# Mutating a nanobody against YlqD

The target is the YlqD protein from Bacillaceae.

Target sequence: MNIIKKVTVKKIVTDDSKAQLSEEYQLKIFKLEQECEQLKFEQKKLEQRSASKKADIAVKFKKEITNRKDHIKWYTYKLEQLEILPIGSEMNDGEVEALITIEEGMNWDNLTEEKSIIVKDGIITKIT

Starting nanobody, numbered sequentially along the chain: EVQLVESGGGLVQAGGSLRLSCVASGIISKFSPMAWYRQPPGNERDWVATIVDKRTKYADSVKGRFTVSRDNAKNTLYLQMNSLEPEDTATYYCWDQLSDIWGQGTLVTVSS

Predicted structure:
Amino acid sequence: MNIIKKVTVKKIVTDDSKAQLSEEYQLKIFKLEQECEQLKFEQKKLEQRSASKKADIAVKFKKEITNRKDHIKWYTYKLEQLEILPIGSEMNDGEVEALITIEEGMNWDNLTEEKSIIVKDGIITKIT
Amino acid sequence: EVQLVESGGGLVQAGGSLRLSCVASGIISKFSPMAWYRQPPGNERDWVATIVDKRTKYADSVKGRFTVSRDNAKNTLYLQMNSLEPEDTATYYCWDQLSDIWGQGTLVTVSS
Repeated sequence: MNIIKKVTVKKIVTDDSKAQLSEEYQLKIFKLEQECEQLKFEQKKLEQRSASKKADIAVKFKKEITNRKDHIKWYTYKLEQLEILPIGSEMNDGEVEALITIEEGMNWDNLTEEKSIIVKDGIITKIT
Repeated sequence: EVQLVESGGGLVQAGGSLRLSCVASGIISKFSPMAWYRQPPGNERDWVATIVDKRTKYADSVKGRFTVSRDNAKNTLYLQMNSLEPEDTATYYCWDQLSDIWGQGTLVTVSS
């Protein structure tokens, strides 16, 4: 019988991975800012066409804009943290799923203990 | 909490140059998107340029003539305006997106 287990992926901070991740997050911030401005423009257009629904339109667009602003705050915070992290530090980089075969007689606590995959510059260096 | 103060505006002849400054009275993350906007007399506020750290984007009307930059040590945003035309006449505002704070503006008048 097979079960699925989630395994945390952690990346080691190196000069190269720090620079690459920083550029990725800055690009996401830049794109999110552009989306906020586009949403404001679209809101104005739709409110002009449907004056009787102006309040409902404003609520929906505010929600979308707030979501993008919250993501900008999140990426900005991650960039600030990344900037001060020492080389060699571990950062959480999501999860993968592992297919595990289970049999009678196995220890349940061993099967459910947390495991991590440690990656440095694209190479798996440790599985804990 | 954070205040933005623009300076460097004034009267300049067409073809001339000006450098605007925007000084923040608090710590602003260098990763916070910051922008310049301008409001021509009797018109709505128009986007001019945005900077996120070292990435910049410009409105088509100013591309190649204006340069946005920031000095994080001085907590200052700059706008270098070259080859000014009468159409550039406006009150120029700086804006910090994360705090949604605007400066009071600085008037730029370009005479023909």

All structures and binding effects described here are computed, and none has been measured.

## R55Y

Judged against the starting design, the R55Y mutant's predicted hold on the target is far firmer. The starting nanobody has no reliable placement, whereas the mutant docks with Y55, in CDR2, hydrogen-bonding to the target's E23 and resting against Q26, L27 and F30. Tyrosine plausibly suits this mixed patch by offering a ring to the nonpolar side chains and a hydroxyl to the acid. This mutant becomes the reference, the best design so far, on which further mutations are made.

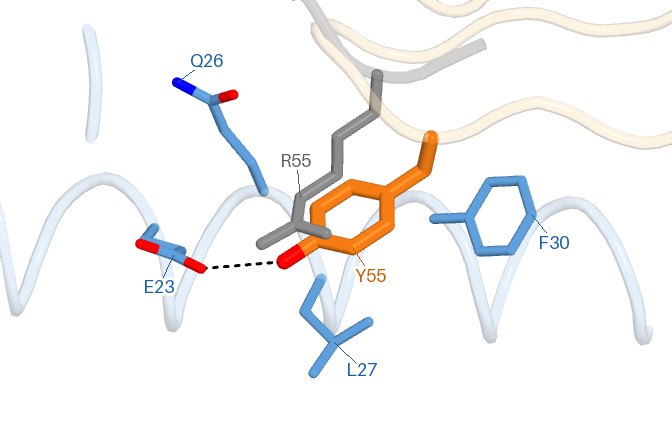
R55Y beside target residues E23, Q26, L27 and F30, with the old side chain gray, the new one orange and the target's residues blue. Dashes in these pictures mark polar contacts in a single prediction; the text counts only contacts that most of the models share.

## K30N/P33K

By the model's reckoning, K30N/P33K is a much weaker binder than the reference. Before these CDR1 mutations, K30 forms a salt bridge with the target's E83, and P33 nestles against its I29, E33 and I72. Afterward, the model cannot place the nanobody with confidence. Losing the charge pair or crowding the proline's site could each be responsible, and the reference stays.

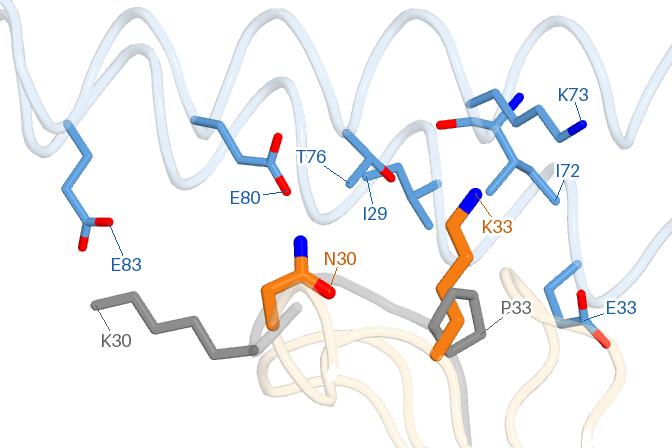
K30N/P33K laid onto the earlier design's pose, with target residues I29, E33, I72, K73, T76, E80 and E83.

## D53V

For D53V, predicted binding moves upward. This CDR2 position lies against the target's Q26 both before and after, so no new partner explains the gain. Valine may be easier to shield from water than a charged aspartate, particularly near the target's acidic E23. D53V joins the reference.

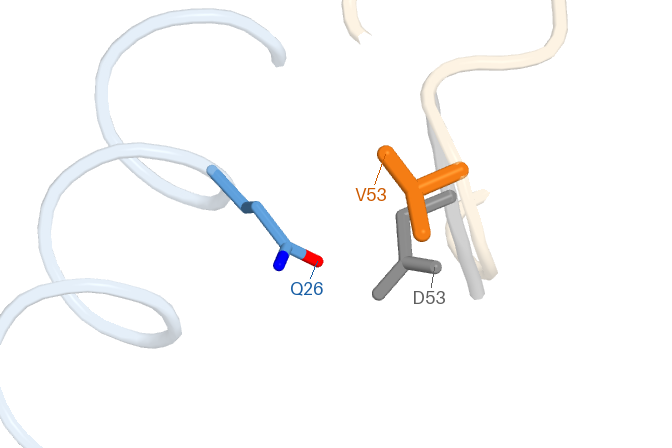
D53V next to the target's Q26.

## K57M/D100E

Upon K57M/D100E, the complex is predicted to form more readily. In CDR2, K57 touches the target's F30 and Q34, and methionine extends that reach to E33 and E37. In CDR3, the longer acid at position 100 switches its salt bridge from the target's K69 to K73.

Elsewhere, the binder's P33, E44 and W95 lose contact with the target's I29, K44 and E33, respectively. Broader packing or a better placed charge may outweigh those losses, but the pair does not reveal which. Both mutations are carried forward.

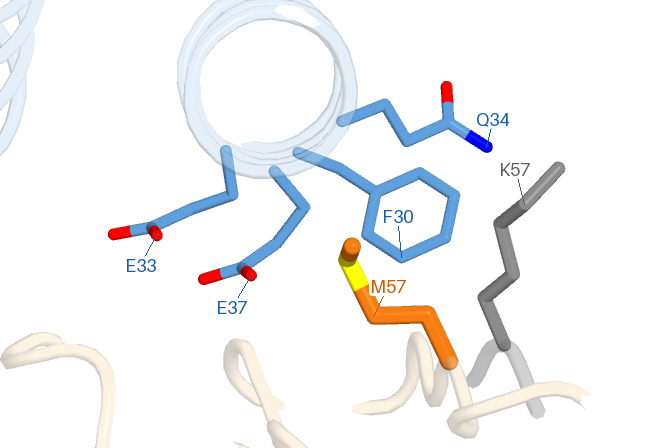
K57M with target residues F30, E33, Q34 and E37.

## F31W

If F31W is applied, binding is expected to stay about flat. F31, in CDR1, lies against the target's L79, E80 and E83. Tryptophan still covers L79 and E80, reaches Q26 and hydrogen-bonds to E83. The additions bring no clear benefit, perhaps because phenylalanine already does the useful packing, and F31 stays.

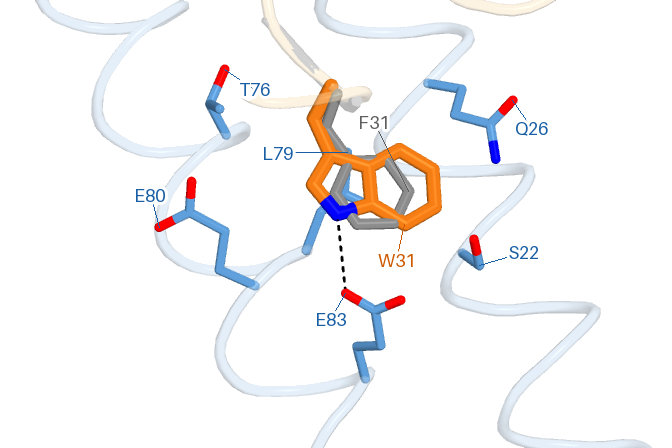
F31W among target residues S22, Q26, T76, L79, E80 and E83.

## V52H

Compared with the reference, V52H has a looser predicted hold. V52, in CDR2, meets the target's nonpolar I29 and F30. Histidine keeps I29 but trades F30 for Q26, and a new salt bridge from the binder's D46 to the target's K44 does not compensate. A polar ring seems a poorer match for this hydrophobic spot, so valine is retained.

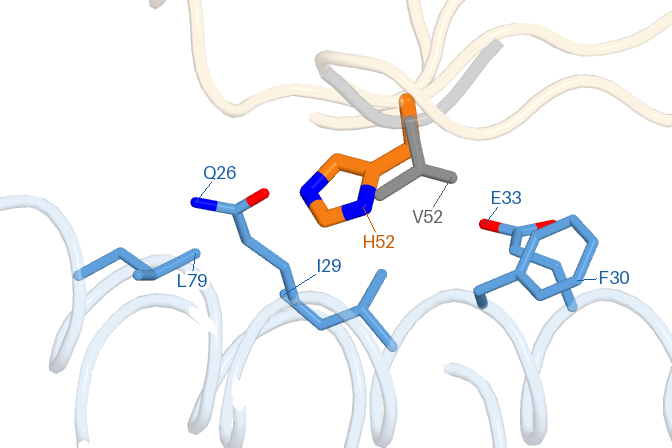
V52H with target residues Q26, I29, F30, E33 and L79.

## L98V

The model rates L98V about as good a binder as the reference. L98, in CDR3, spans the target's K73, T76 and Y77, while the shorter valine reaches only T76. Meanwhile, the binder's P33 and T50 pick up the target's I29 and E33, respectively. Either these offset the loss or the leucine contributes little. The reference is unchanged.

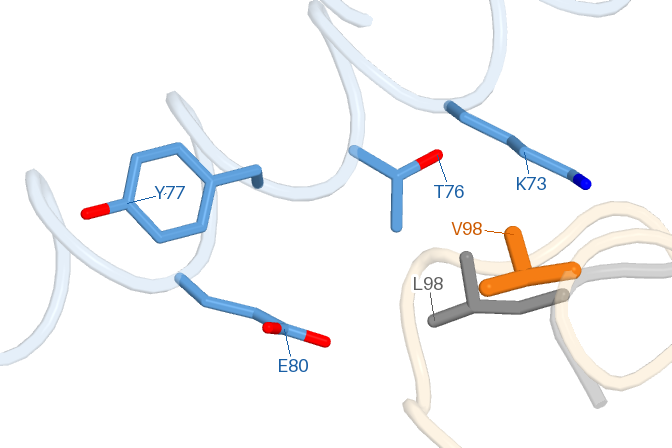
L98V near target residues K73, T76, Y77 and E80.

## K54H/M57R

With K54H/M57R, the predicted direction of binding is downward. In CDR2, H54 replaces the lysine's salt bridge to the target's E23 with hydrogen bonds to E23 and Q26. R57 keeps the target's F30 and Q34 but gives up E33 and E37, despite their opposite charge.

Other contacts shift in both directions, including loss of the salt bridge from the binder's E100 to the target's K73. Weaker charge pairing and narrower packing may both contribute, and neither mutation is kept.

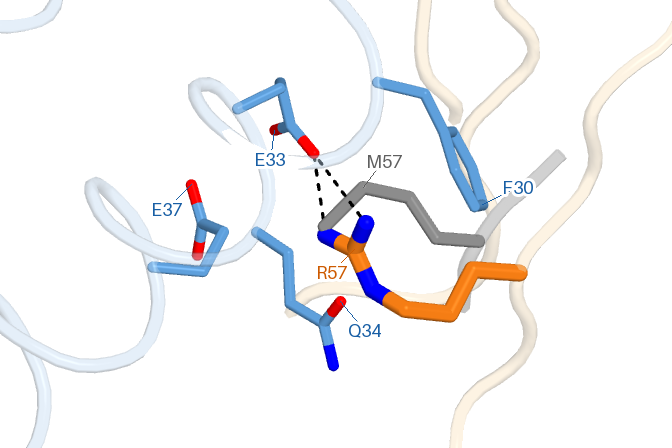
M57R with target residues F30, E33, Q34 and E37.

## P33F/Q97N

After P33F/Q97N, the modelled complex forms far less readily. In the reference, P33 sits against the target's E33 and I72, and Q97, in CDR3, hydrogen-bonds to that same glutamate. The mutant has no dependable binding position. Phenylalanine may be too bulky, or asparagine too short to reach its partner. The pair is dropped.

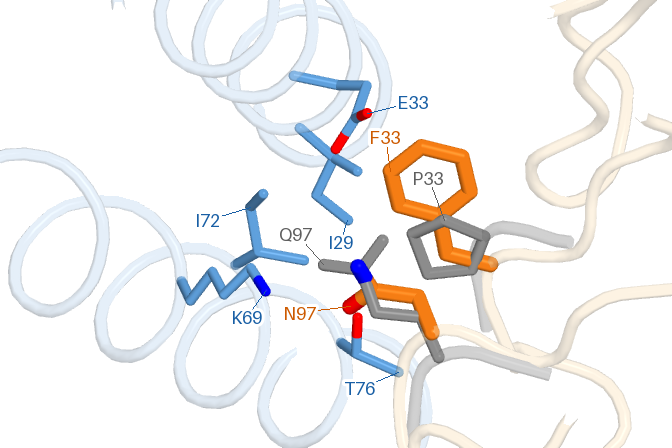
P33F/Q97N with target residues I29, E33, K69, I72 and T76.

## F31I

If the binder takes F31I, predicted binding goes down. Isoleucine keeps the target's L79 and E80 but touches T76 in place of E83. Nearby, the binder's K30 loses its salt bridge to E83, and P33 comes away from the target's E33 and I72. Since tryptophan is tolerated here, a flat ring may seat CDR1 better than a branched chain does. F31 remains.

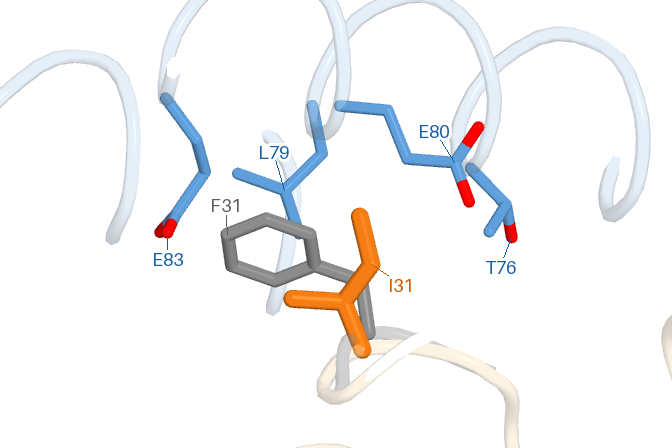
F31I among target residues T76, L79, E80 and E83.

## M57V/L98P

Set against the reference, M57V/L98P holds the target far more loosely in the prediction. V57 retains the target's F30 and Q34 but falls short of E33 and E37. P98 only grazes K73 and T76, and no longer meets Y77. Proline also removes a backbone NH and may distort CDR3, although the blame cannot be assigned to one mutation. Contacts gained elsewhere do not rescue the pair, which is discarded.

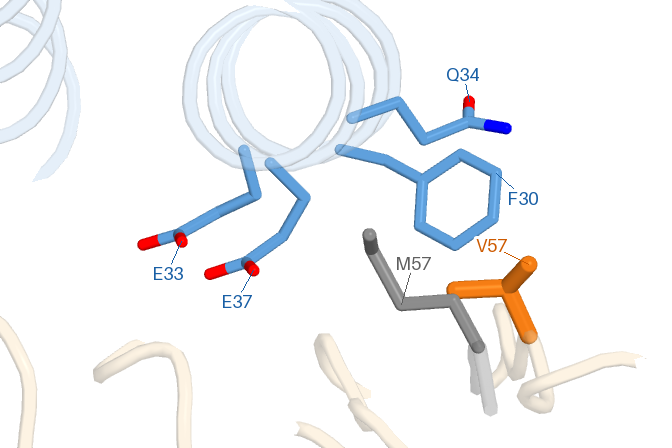
M57V with target residues F30, E33, Q34 and E37.

## S32K/T56R

According to the model, S32K/T56R is a weaker binder than the reference. Before and after, position 32 in CDR1 only brushes the target's T76, and position 56 in CDR2 only brushes its F30. The cost may be indirect: the binder's framework gains polar contacts with the target's E37 and K44, while M57 leaves E37 and E100 loses its salt bridge to K73. Neither mutation is adopted.

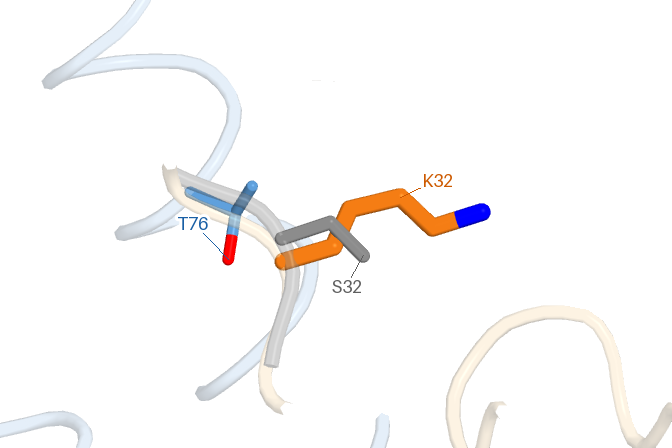
S32K next to the target's T76.

## L98S

For L98S, predicted binding shows no clear movement. Small, polar serine gives up the leucine's packing against the target's K73, T76 and Y77, leaving only a glancing contact with T76. Together with L98V, this suggests that a large side chain is dispensable here. The reference keeps L98.

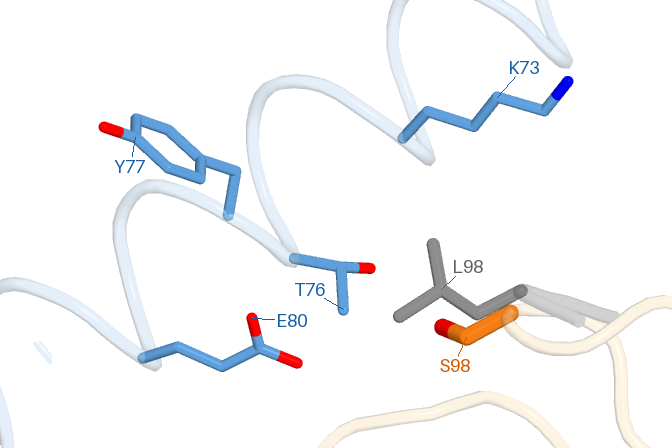
L98S near target residues K73, T76, Y77 and E80.

## P33F

Upon P33F alone, the complex is predicted to form much less readily. Replacing the proline that rests on the target's E33 and I72 is enough to leave the model without a settled pose, even with the binder's Q97 intact. Both lysine and phenylalanine are much larger than proline, so the site may lack room, or CDR1 may need proline's rigidity. P33 stays.

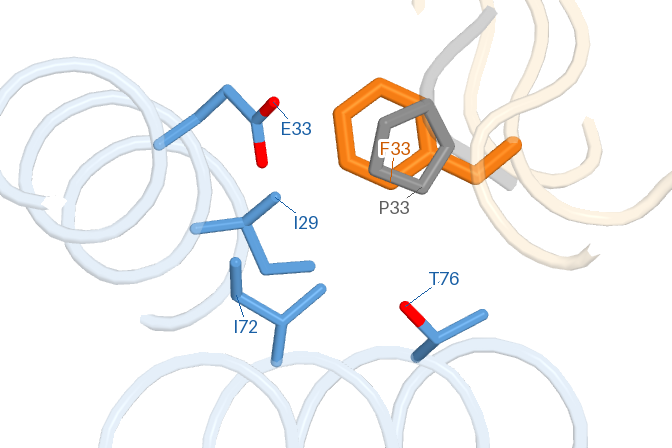
P33F with target residues I29, E33, I72 and T76.

## S32P

If S32P is introduced, binding is expected to fall sharply. Serine and proline both make only marginal contact with the target's T76. The binder's M57 loses the target's E37, while E44 and Y55 gain K44 and E23, respectively. These shifts hardly explain so large a drop; a second proline directly before P33 may strain the loop. Serine is retained.

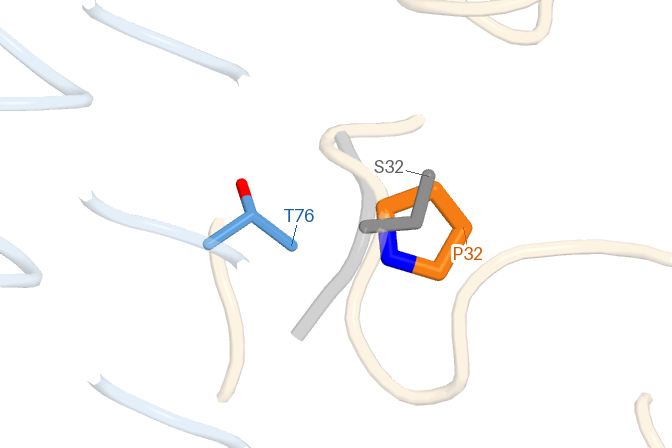
S32P next to the target's T76.

## M57S

Judged against the reference, the M57S mutant's computed hold is looser. Serine touches only the target's F30, giving up E33, Q34 and E37. The binder's P33, Y37 and E44 gain contacts without making up the difference. With position 57 changed alone, the result suggests that methionine's long, flexible, uncharged chain is useful along this helix. M57 remains.

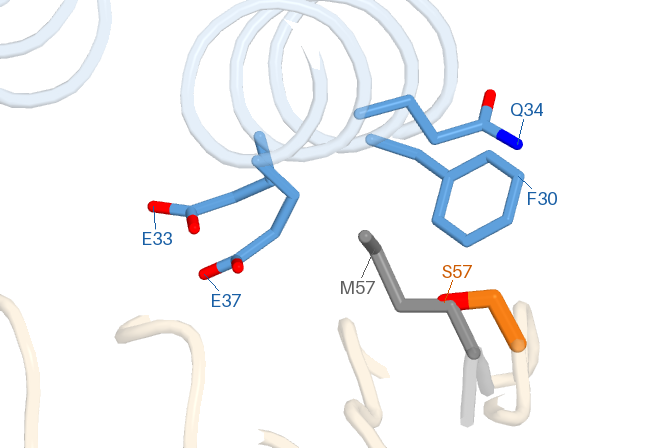
M57S with target residues F30, E33, Q34 and E37.

## S29P/Y55R

By the model's estimate, S29P/Y55R binds about as well as the reference. In CDR1, proline gives up the serine's hydrogen bond to the target's E80. R55 still lies against the target's L27 and F30, though not Q26, and forms a salt bridge with E23 as the binder's K54 loses its own. The binder's F31 also leaves E80, while D46 pairs with the target's K44.

Arginine is the starting residue at position 55, so tyrosine's early advantage apparently depends on the surrounding sequence, or S29P masks its loss. The reference stands.

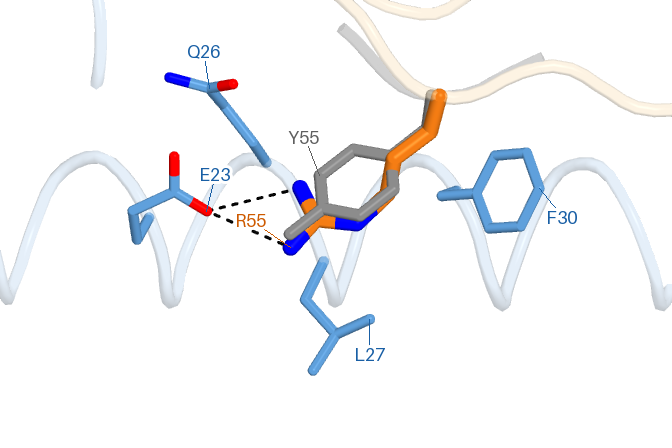
Y55R with target residues E23, Q26, L27 and F30.

## F31Y

With F31Y, predicted binding stays about level. Tyrosine lies against the target's L79, E80 and E83 just as phenylalanine does, and its hydroxyl finds no new partner. The result fits the idea that the aromatic ring is what counts here. F31 is kept.

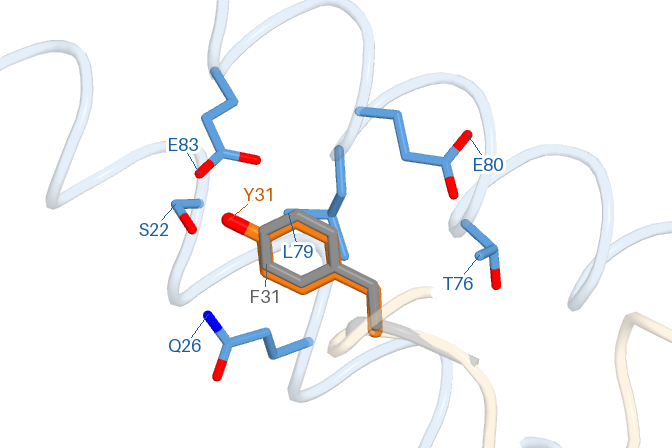
F31Y among target residues S22, Q26, T76, L79, E80 and E83.

## The final design and what YlqD wants

The best design overall is D53V/R55Y/K57M/D100E, which has a confidently modelled interface and is predicted to bind far better than the starting nanobody.

Final sequence: EVQLVESGGGLVQAGGSLRLSCVASGIISKFSPMAWYRQPPGNERDWVATIVVKYTMYADSVKGRFTVSRDNAKNTLYLQMNSLEPEDTATYYCWDQLSEIWGQGTLVTVSS

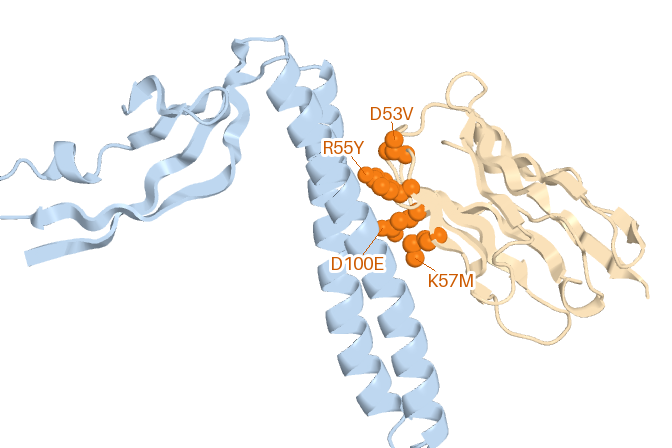
The whole final complex, with the target pale blue, the binder pale orange and side chains that differ from the start as orange spheres.

Along the target's helical stretch from E23 to E37, the predictions favor mostly uncharged packing by CDR2: valine at binder positions 52 and 53, and methionine at 57. Tyrosine at 55, covering the target's L27 and F30, brings the large early gain, although arginine is tolerated later alongside S29P.

In CDR1, they favor an aromatic ring at 31 against the target's L79, a compact proline at 33 against I72, and the original serine at 32. Position 98 in CDR3 is more forgiving, accepting leucine, valine or serine.

Polar contacts complete the modelled interface. The binder's K30, K54 and E100 pair with the target's E83, E23 and K73, respectively, and its S29 and Q97 hydrogen-bond to E80 and E33. In the framework, Y37 hydrogen-bonds to the target's K40 and W47 rests on E37. None of these positions is mutated alone, so their individual worth is uncertain.

The predictions argue against bulk at binder position 33, proline at 32, isoleucine at 31, histidine at 52 and a short side chain at 57. Extra framework contacts with the target's E37 or K44 often appear in mutants predicted to be weaker, so they are a poor guide to improvement.